The target is a VRR-NUC domain-containing protein from Comamonadaceae, possibly one domain of a longer chain. Its site is helical, with a hydrophobic strip of tryptophan, leucine and methionine among charged side chains.

Target sequence: MSNSSPTAHARNPDRLSVADYRVLVAKGTITLPSSSASEKTSKGAKRASPEEDLHRSCFEWADLQTMRHPILQYLVHVPNGGARSKGEAGKLKAMGTKPGIPDFVLPRARGSWRGLAIELKSDTGRLKEEQKFWLRGLEAEGYLTSVCRSLEAFEALVLAFLNGKPEPACVERGWNA

Starting design, a 63-residue minibinder: MSIIAELKEIYFILAHIAMKMYKSGEIDSKSFRILSRLLRILKQLIRKAEADADADDDDDDDQ

Structure prediction before any mutation:
């Protein structure tokens, strides 16, 4: 009785089920090729911080949702940082770039919400005062507003906005402290 | 159901499965982004097919 055989394999290669695929991925039998290789072949690229990784994943997920939810085409990622020369930073400031704008903003109404504003943080990231200023102001204007520390929290918040639900359980309001 | 509608259903299923695999820990965030980029190509093809069908209708009318 070896019900937990480690050699699980597809019984019909043409008809791999989702459950079969999950087993193969979990056992390491199937590995998507780019997670390790791209890190090794990316010469000169900065290592992605956990927060940058979160930004990228949230954008990719949201972009996939635009087919079903066209309103998400208005969800804007605001580039608030990154490596810039002093000349570039000064030019952007002179053109009106503001510190602390939330990482994602959707300036369109849905249900009782006048828009959506999301600040992405790593597990240990803290809000800066300029970020709190923006989040408080947008919340006061009727935006659904939250800190999100995971793609799952971001997904739940975006879906709650789309459905017009009152504040979802995953909302994190760190600007009141 | 039209071919375009069938492709959209496949797209929605695959996008859903990709997120489920990520949530269950079966894939990491980098693998999720690779799958998402592949699905974006499918999305672009679907949107192009929709645009071509709409353009055929518009060619008959002078707007």
């Amino acid at each position: 009785m070896s019900n937990s055989s480690p050699t699980a394999h597809a019984r019909n290669p043409d008809r791999l089920s989702v459950a079969d695929y999950r087993v193969l991925v979990a056992k390491g039998t199937i590995t998507l090729p780019s997670s390790s290789a791209s890190e090794k072949t990316s010469k000169g690229a900065k290592r992605a911080s956990p927060e940058e990784d979160l930004h990228r994943s949230c954008f990719e997920w949201a972009d996939l949702q635009t087919m079903r939810h066209p309103i998400l085409q208005y969800l804007v990622h605001v580039p608030n940082g990154g490596a810039r020369s002093k000349g570039e930073a000064g030019k952007l400031k002179a053109m009106g770039t503001k510190p602390g704008i939330p990482d994602f903003v959707l300036p369109r109404a849905r249900g009782s919400w006048r828009g959506l504003a999301i600040e992405l943080k790593s597990d240990t990231g803290r809000l800066k005062e300029e970020q709190k200023f923006w989040l408080r102001g947008l919340e006061a204007e009727g935006y659904l507003t939250s800190v999100c520390r995971s793609l799952e929290a971001f997904e739940a918040l975006v879906l709650a906005f789309l459905n017009g639900k009152p504040e979802p359980a995953c909302v994190e309001r760190g600007w009141n402290a | 159901m039209s071919i375009i509608a069938e492709l959209k259903e496949i797209y929605f299923i695959l996008a859903h499965i990709a997120m489920k695999m990520y949530k269950s820990g079966e894939i990491d965030s980098k693998s999720f982004r690779i799958l998402s980029r592949l699905l974006r190509i499918l999305k672009q093809l679907i949107r192009k097919a929709e645009a071509d069908a709409d353009a055929d209708d518009d060619d008959d009318d002078d707007q």

The binder's first helix lies against target Trp61, Leu64, Met67, Arg68, Leu151, Glu152 and Glu155. Its second shares the hydrophobic strip and faces target Asp53, Glu60 and Asp63. Nothing here is measured: structures are computed, and each outcome reflects how a structure prediction model rates the interface. Mutations are always in the binder, and each variant is built on and compared with the reference, the best design so far.

Phe12Ile + Asp28Ile + Leu39Lys comes out far behind the starting design in the prediction. The model finds no reliable placement. Binder Phe12 rests on target Met67 and Arg68, and binder Leu39 on target Leu64, so losing the ring or putting a charge against leucine could be responsible.

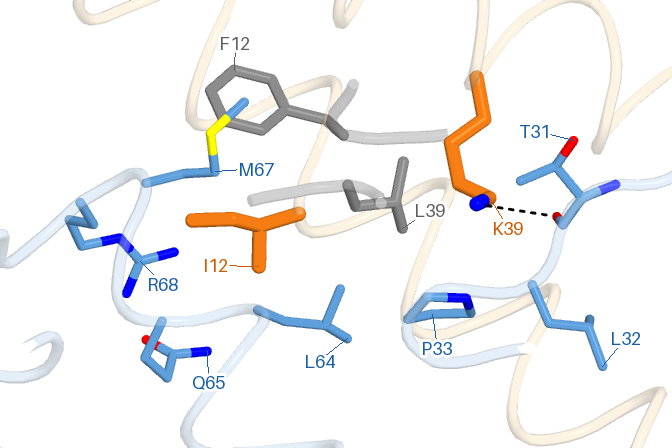
Phe12Ile and Leu39Lys near target Leu64, Met67 and Arg68, with old side chains gray, new ones orange and target residues blue. Each close-up shows one of several predicted models, with close polar atoms joined by dashes; the text counts only contacts that most of the models share.

Met19Gln + Lys23Phe + Glu26Asp is much less likely to bind, by the model. Its position is unresolved. Polar glutamine probably suits target Trp61 and Leu151 less than methionine does, and phenylalanine cannot keep the lysine's salt bridge to target Glu155.

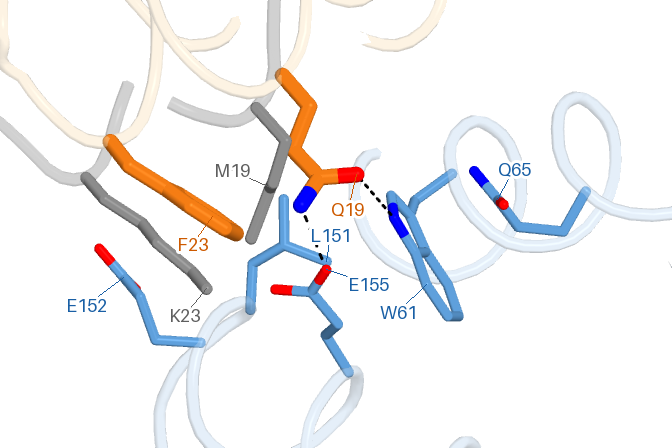
Met19Gln and Lys23Phe beside target Trp61, Leu151, Glu152 and Glu155.

With Phe12Asn + Leu39Tyr, the prediction falls far behind. No dependable complex emerges. Asparagine offers target Met67 little nonpolar surface, and tyrosine may be too bulky beside target Leu64.

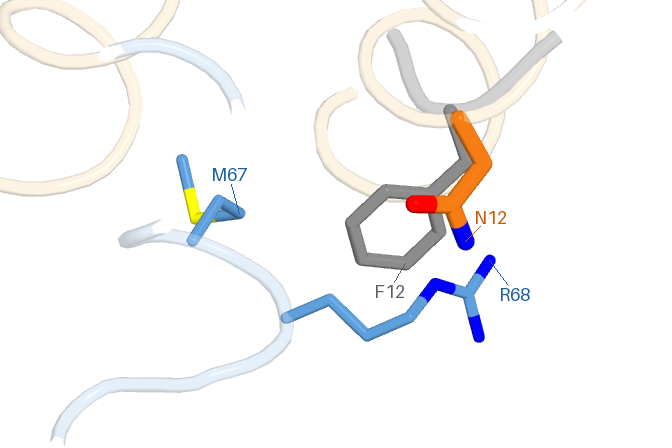
Phe12Asn, overlaid on the reference pose, with target Met67 and Arg68.

Tyr11Trp + Lys23Met makes binding much less likely, by the model. The docking is uncertain. Binder Tyr11 lies on target Leu64 and Met67 and hydrogen-bonds to the Leu64 backbone, a geometry tryptophan may not match. Methionine also gives up the charge paired with target Glu155.

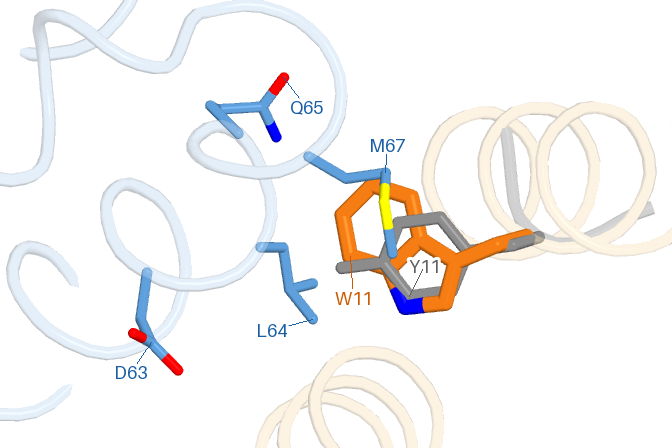
Tyr11Trp, overlaid on the reference pose, with target Leu64 and Met67.

Lys23Arg + Ile27Met also lands far behind in the prediction. The binder has no settled position. Arginine keeps the positive charge facing target Glu152 and Glu155, and binder Ile27 has no lasting target contact, so the contacts leave this unexplained.

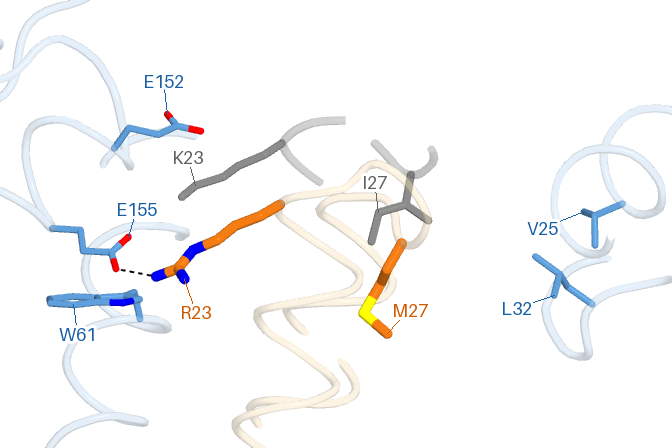
Lys23Arg and Ile27Met with target Leu32, Glu152 and Glu155.

For Glu26Phe + Asp28Tyr + Phe32Trp, the model rates binding far less likely. It cannot place the binder reliably. Two acidic loop residues with little or no target contact become aromatic, while the ring against target Trp61 and Leu151 grows. Their effects cannot be separated.

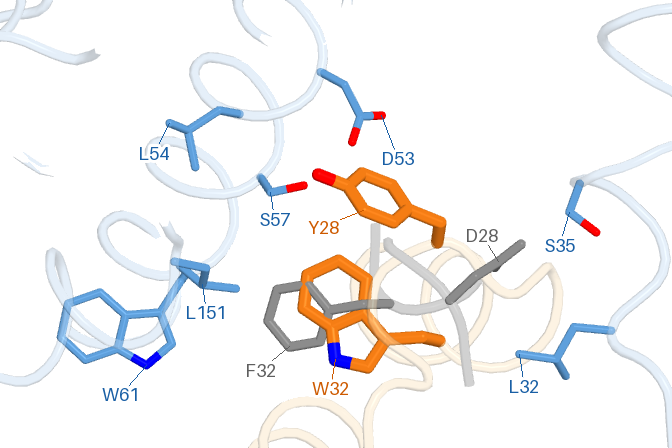
Asp28Tyr and Phe32Trp, overlaid on the reference pose, with target Ser35, Trp61 and Leu151.

Tyr11Ala + Arg40Lys + Arg47Asn trails far behind in the prediction. No clear pose forms. Alanine removes the ring covering target Leu64 and Met67. The shorter lysine may miss arginine's salt bridges to target Glu60 and Asp63, and asparagine may not reach the target's Thr66 backbone.

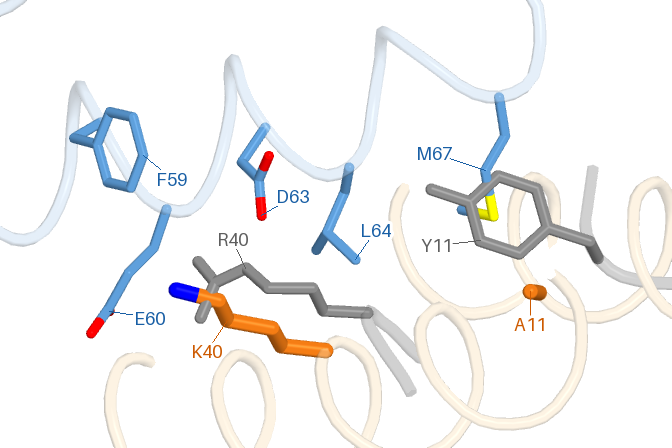
Arg40Lys and Tyr11Ala with target Glu60, Asp63, Leu64 and Met67.

His16Asp + Gln44Asn comes out ahead in the prediction and becomes the reference. Binder His16 has no steady partner, whereas Asp16 forms a salt bridge with target Arg68. Position 44 stays clear of the target, making the new charge pair the likelier cause, though it is not tested alone.

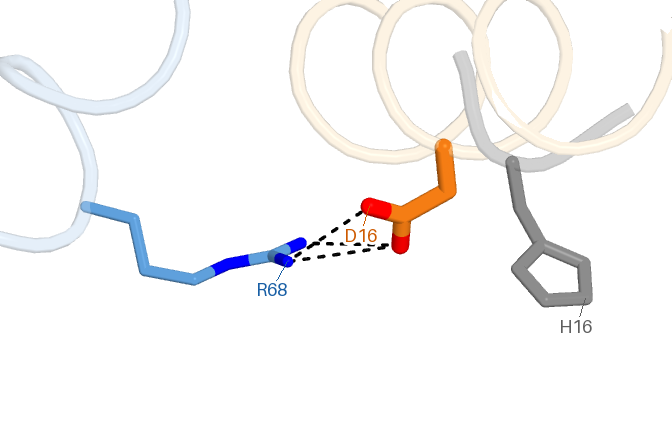
His16Asp beside target Arg68.

Arg33Lys + Ile34Thr + Lys43Arg is far less likely to bind than this new reference, by the model. Its placement is unreliable. Binder Arg33 bonds to target Asp53 and Ser57, and binder Lys43 to target Asp63 and Thr66. Both charges survive, so side-chain shape may matter, or threonine may weaken the helix.

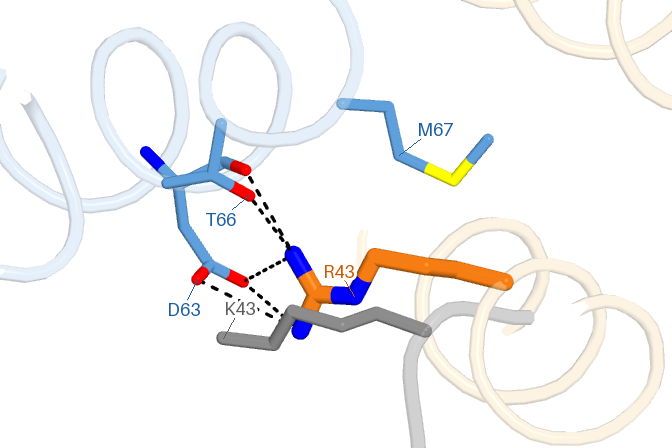
Lys43Arg with target Asp63, Thr66 and Met67.

Phe12Leu + Ala15Asp + Ser36Leu falls behind in the prediction. In a shifted pose, binder Leu12 gains a backbone hydrogen bond with target Arg68 but leaves Met67. Binder Asp15 hydrogen-bonds to target Gln65, and binder Leu36 keeps target Leu64 but loses Glu60. Binder Phe32 also parts from target Trp61, suggesting that the new polar bonds do not repay the lost packing.

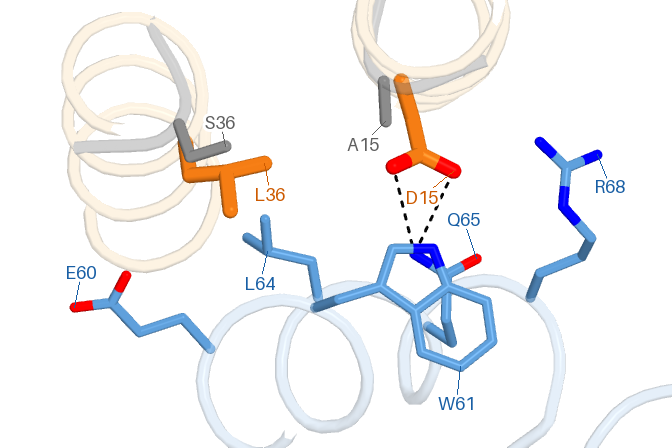
Ser36Leu and Ala15Asp with target Glu60, Leu64 and Gln65, the old binder overlaid on the new pose.

By the model, Met19Ala + Arg47Lys + Asp62Glu is less likely to bind. Binder Met19 spans target Trp61, Leu151 and Glu155, while alanine only grazes Trp61, probably leaving a gap. Binder Lys47 loses arginine's hydrogen bonds to target Thr66, and the pose moves. Binder position 62 stays out of contact.

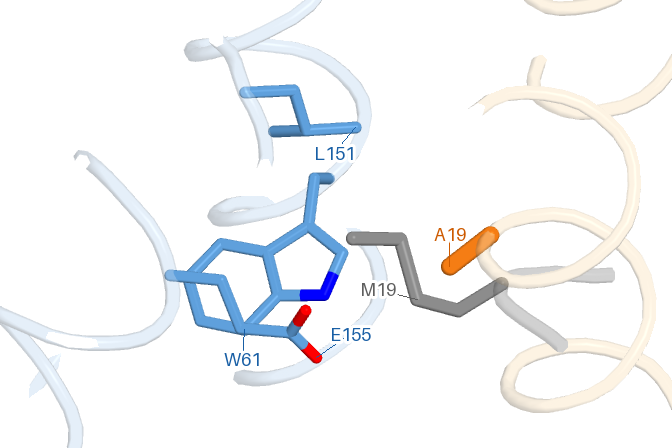
Met19Ala with target Trp61, Leu151 and Glu155.

Tyr11Phe + Met19Asp comes out behind in the prediction. Phenylalanine still covers target Leu64 and Met67 but lacks the hydroxyl for the backbone hydrogen bond. Aspartate trades methionine's packing for likely repulsion from target Glu155. The binder shifts, breaking its Asp16 salt bridge with target Arg68.

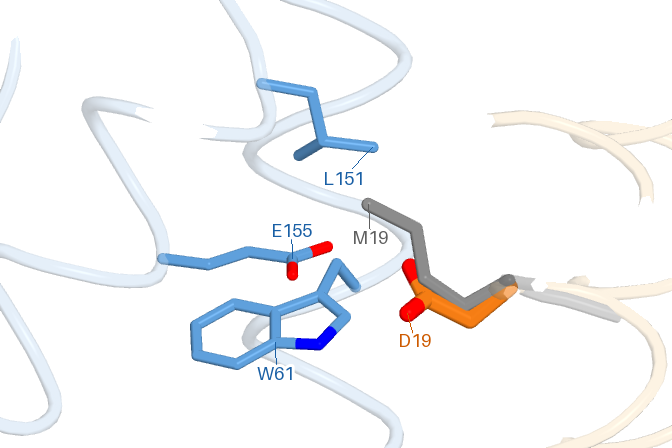
Met19Asp with target Trp61, Leu151 and Glu155, the old binder overlaid on the new pose.

Phe12Val + Glu26Pro leaves binding far less likely, by the model. The complex is poorly defined. Valine may be too short to cover target Met67 and Arg68, and proline could distort the binder's loop.

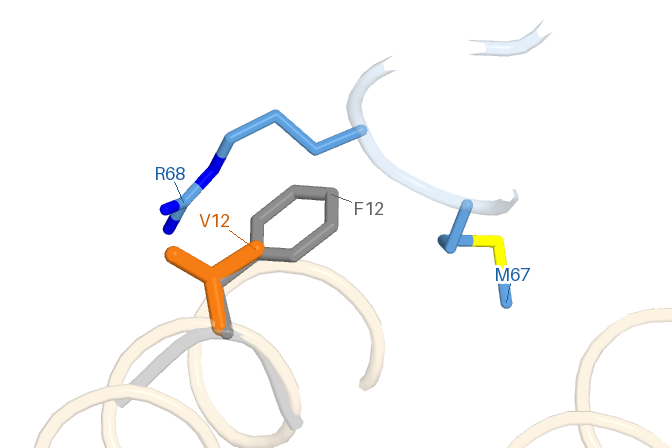
Phe12Val, overlaid on the reference pose, with target Met67 and Arg68.

The prediction puts Tyr22Phe + Arg47Phe far behind. Binder Phe22 still rests on target Leu151, while binder Phe47 exchanges hydrogen bonds with target Thr66 for contact with Met67. As the pose shifts, binder Met19 slides from target Leu151 and Glu155 toward Leu64. The arginine may help hold the helices in place.

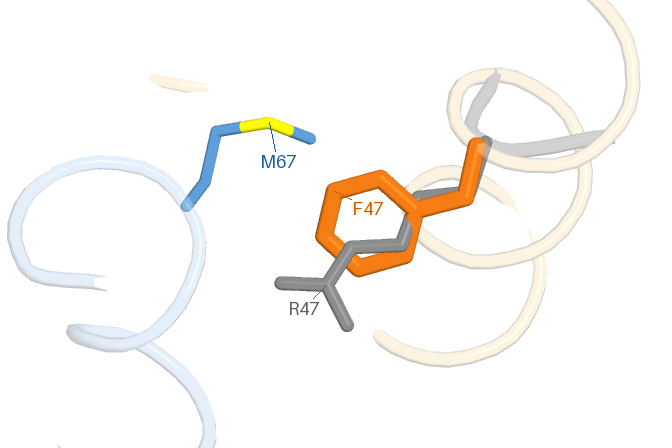
Arg47Phe with target Met67, the old binder overlaid on the new pose.

Tyr11Ile + Phe12Asp + Arg37Asp is much less likely to bind, by the model. Binder Asp12 gains a salt bridge with target Arg68 but leaves Met67, which binder Ile11 only brushes, having lost target Leu64. Binder Asp37 puts a negative charge near target Glu60, and the pose changes. The new bridge apparently cannot offset these costs.

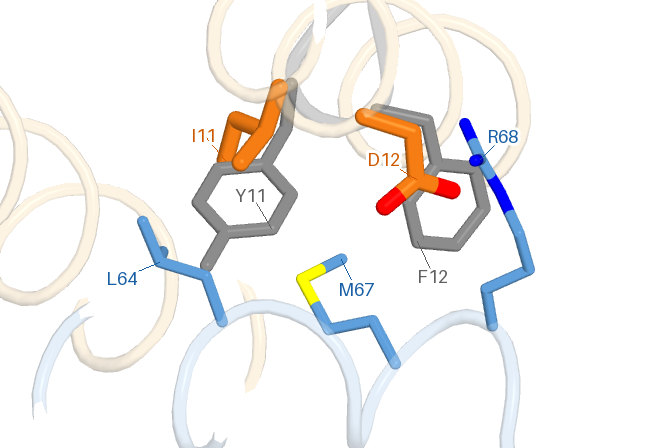
Phe12Asp and Tyr11Ile with target Leu64, Met67 and Arg68, the old binder overlaid on the new pose.

Phe12Leu + Ile27Val ends up far behind in the prediction. No trustworthy pose appears. Leucine may again cover target Met67 poorly, but the earlier Leu12 variant loses less, so the accompanying mutations seem to matter too.

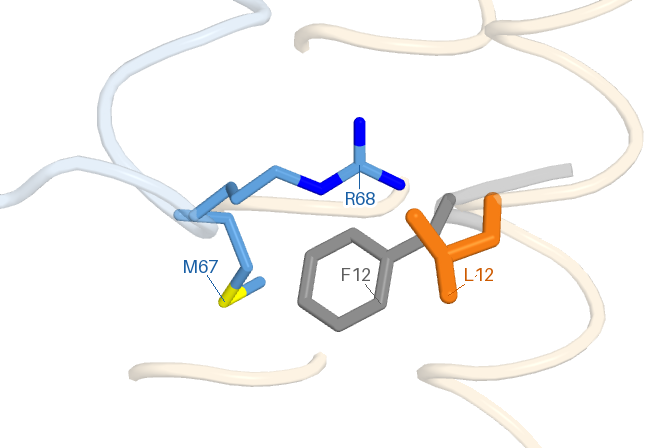
Phe12Leu, overlaid on the reference pose, with target Met67 and Arg68.

With Met19Ser + Lys43Val + Asp62Leu, the model finds binding far less likely. Serine only skims target Trp61 and Leu64. Valine keeps target Met67 but loses lysine's bonds to Asp63 and Thr66, and binder Leu62 makes no lasting contact. The pose shifts, plausibly because both helices lose an anchor.

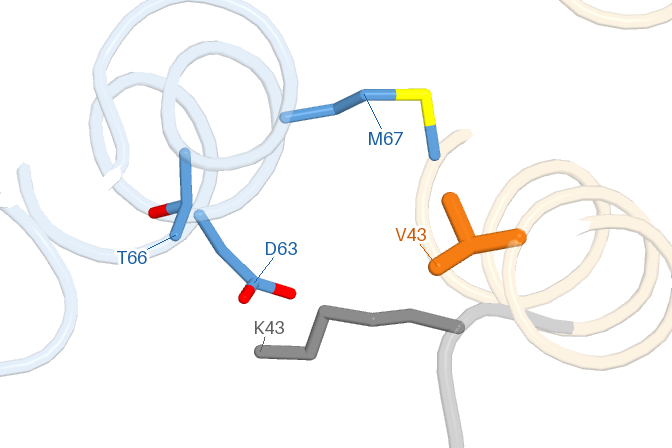
Lys43Val with target Asp63, Thr66 and Met67.

Ala15Phe + Phe32Trp + Arg33His comes out ahead in the prediction and becomes the reference. Where alanine hardly reaches target Leu64, binder Phe15 lies against target Trp61, Leu64 and Gln65. Binder Trp32 keeps target Trp61 and Leu151, adds Ser57 and hydrogen-bonds to Glu60. Binder His33 replaces arginine's salt bridge to target Asp53 and hydrogen bond to Ser57 with hydrogen bonds to Asp53 and Glu60.

The pose adjusts at some cost: binder Arg40 loses its bridge to target Glu60, binder Lys43 loses its bond to target Thr66, and binder Arg37 nears the like-charged target Arg56. Fuller packing probably outweighs this, but no single mutation can be credited, and Trp32 also appears in an earlier variant that falls far behind.

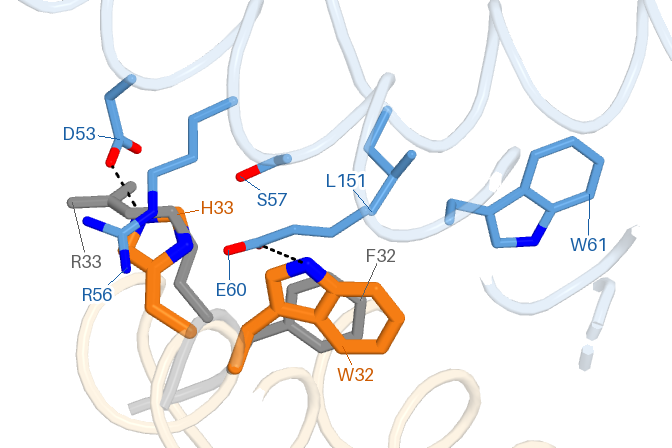
Arg33His and Phe32Trp with target Asp53, Ser57, Glu60, Trp61 and Leu151, the old binder overlaid on the new pose.

This variant is the best overall, carrying Ala15Phe + His16Asp + Phe32Trp + Arg33His + Gln44Asn. It has a confidently modelled interface and is far ahead of the start in the prediction.

Final design: MSIIAELKEIYFILFDIAMKMYKSGEIDSKSWHILSRLLRILKNLIRKAEADADADDDDDDDQ

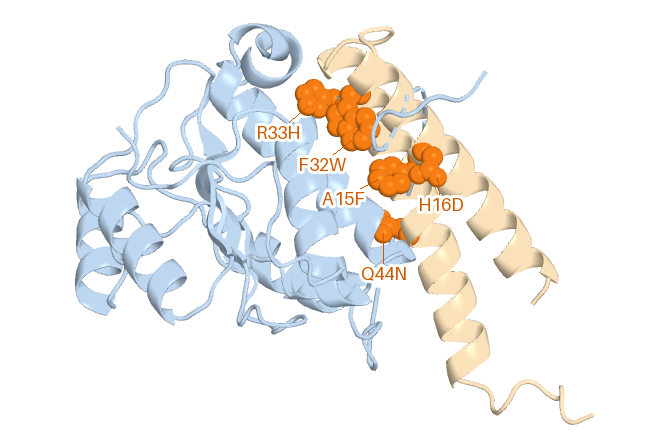
The whole final complex, target pale blue and binder pale orange, with side chains that differ from the start as orange spheres.

The predictions favor large nonpolar side chains along the target's hydrophobic strip, though every position is judged alongside other mutations. Binder Tyr11 and Phe12 cover target Met67, with the tyrosine also bonding to the Leu64 backbone. Binder Phe15, Met19 and Trp32 surround target Trp61, while binder Tyr22 and Leu39 meet target Leu151 and Leu64, respectively.

Around this core, they favor matched polar partners: binder Asp16 for target Arg68, Lys23 for target Glu155, His33 for target Asp53 and Glu60, Lys43 for target Asp63, and Arg47 for target Thr66. They disfavor losing the rings at binder positions 11 and 12, making position 19 small or polar, and placing acids beside target Glu60 or Glu155. Even swaps between lysine and arginine deserve caution, since every variant containing one is predicted to fall behind.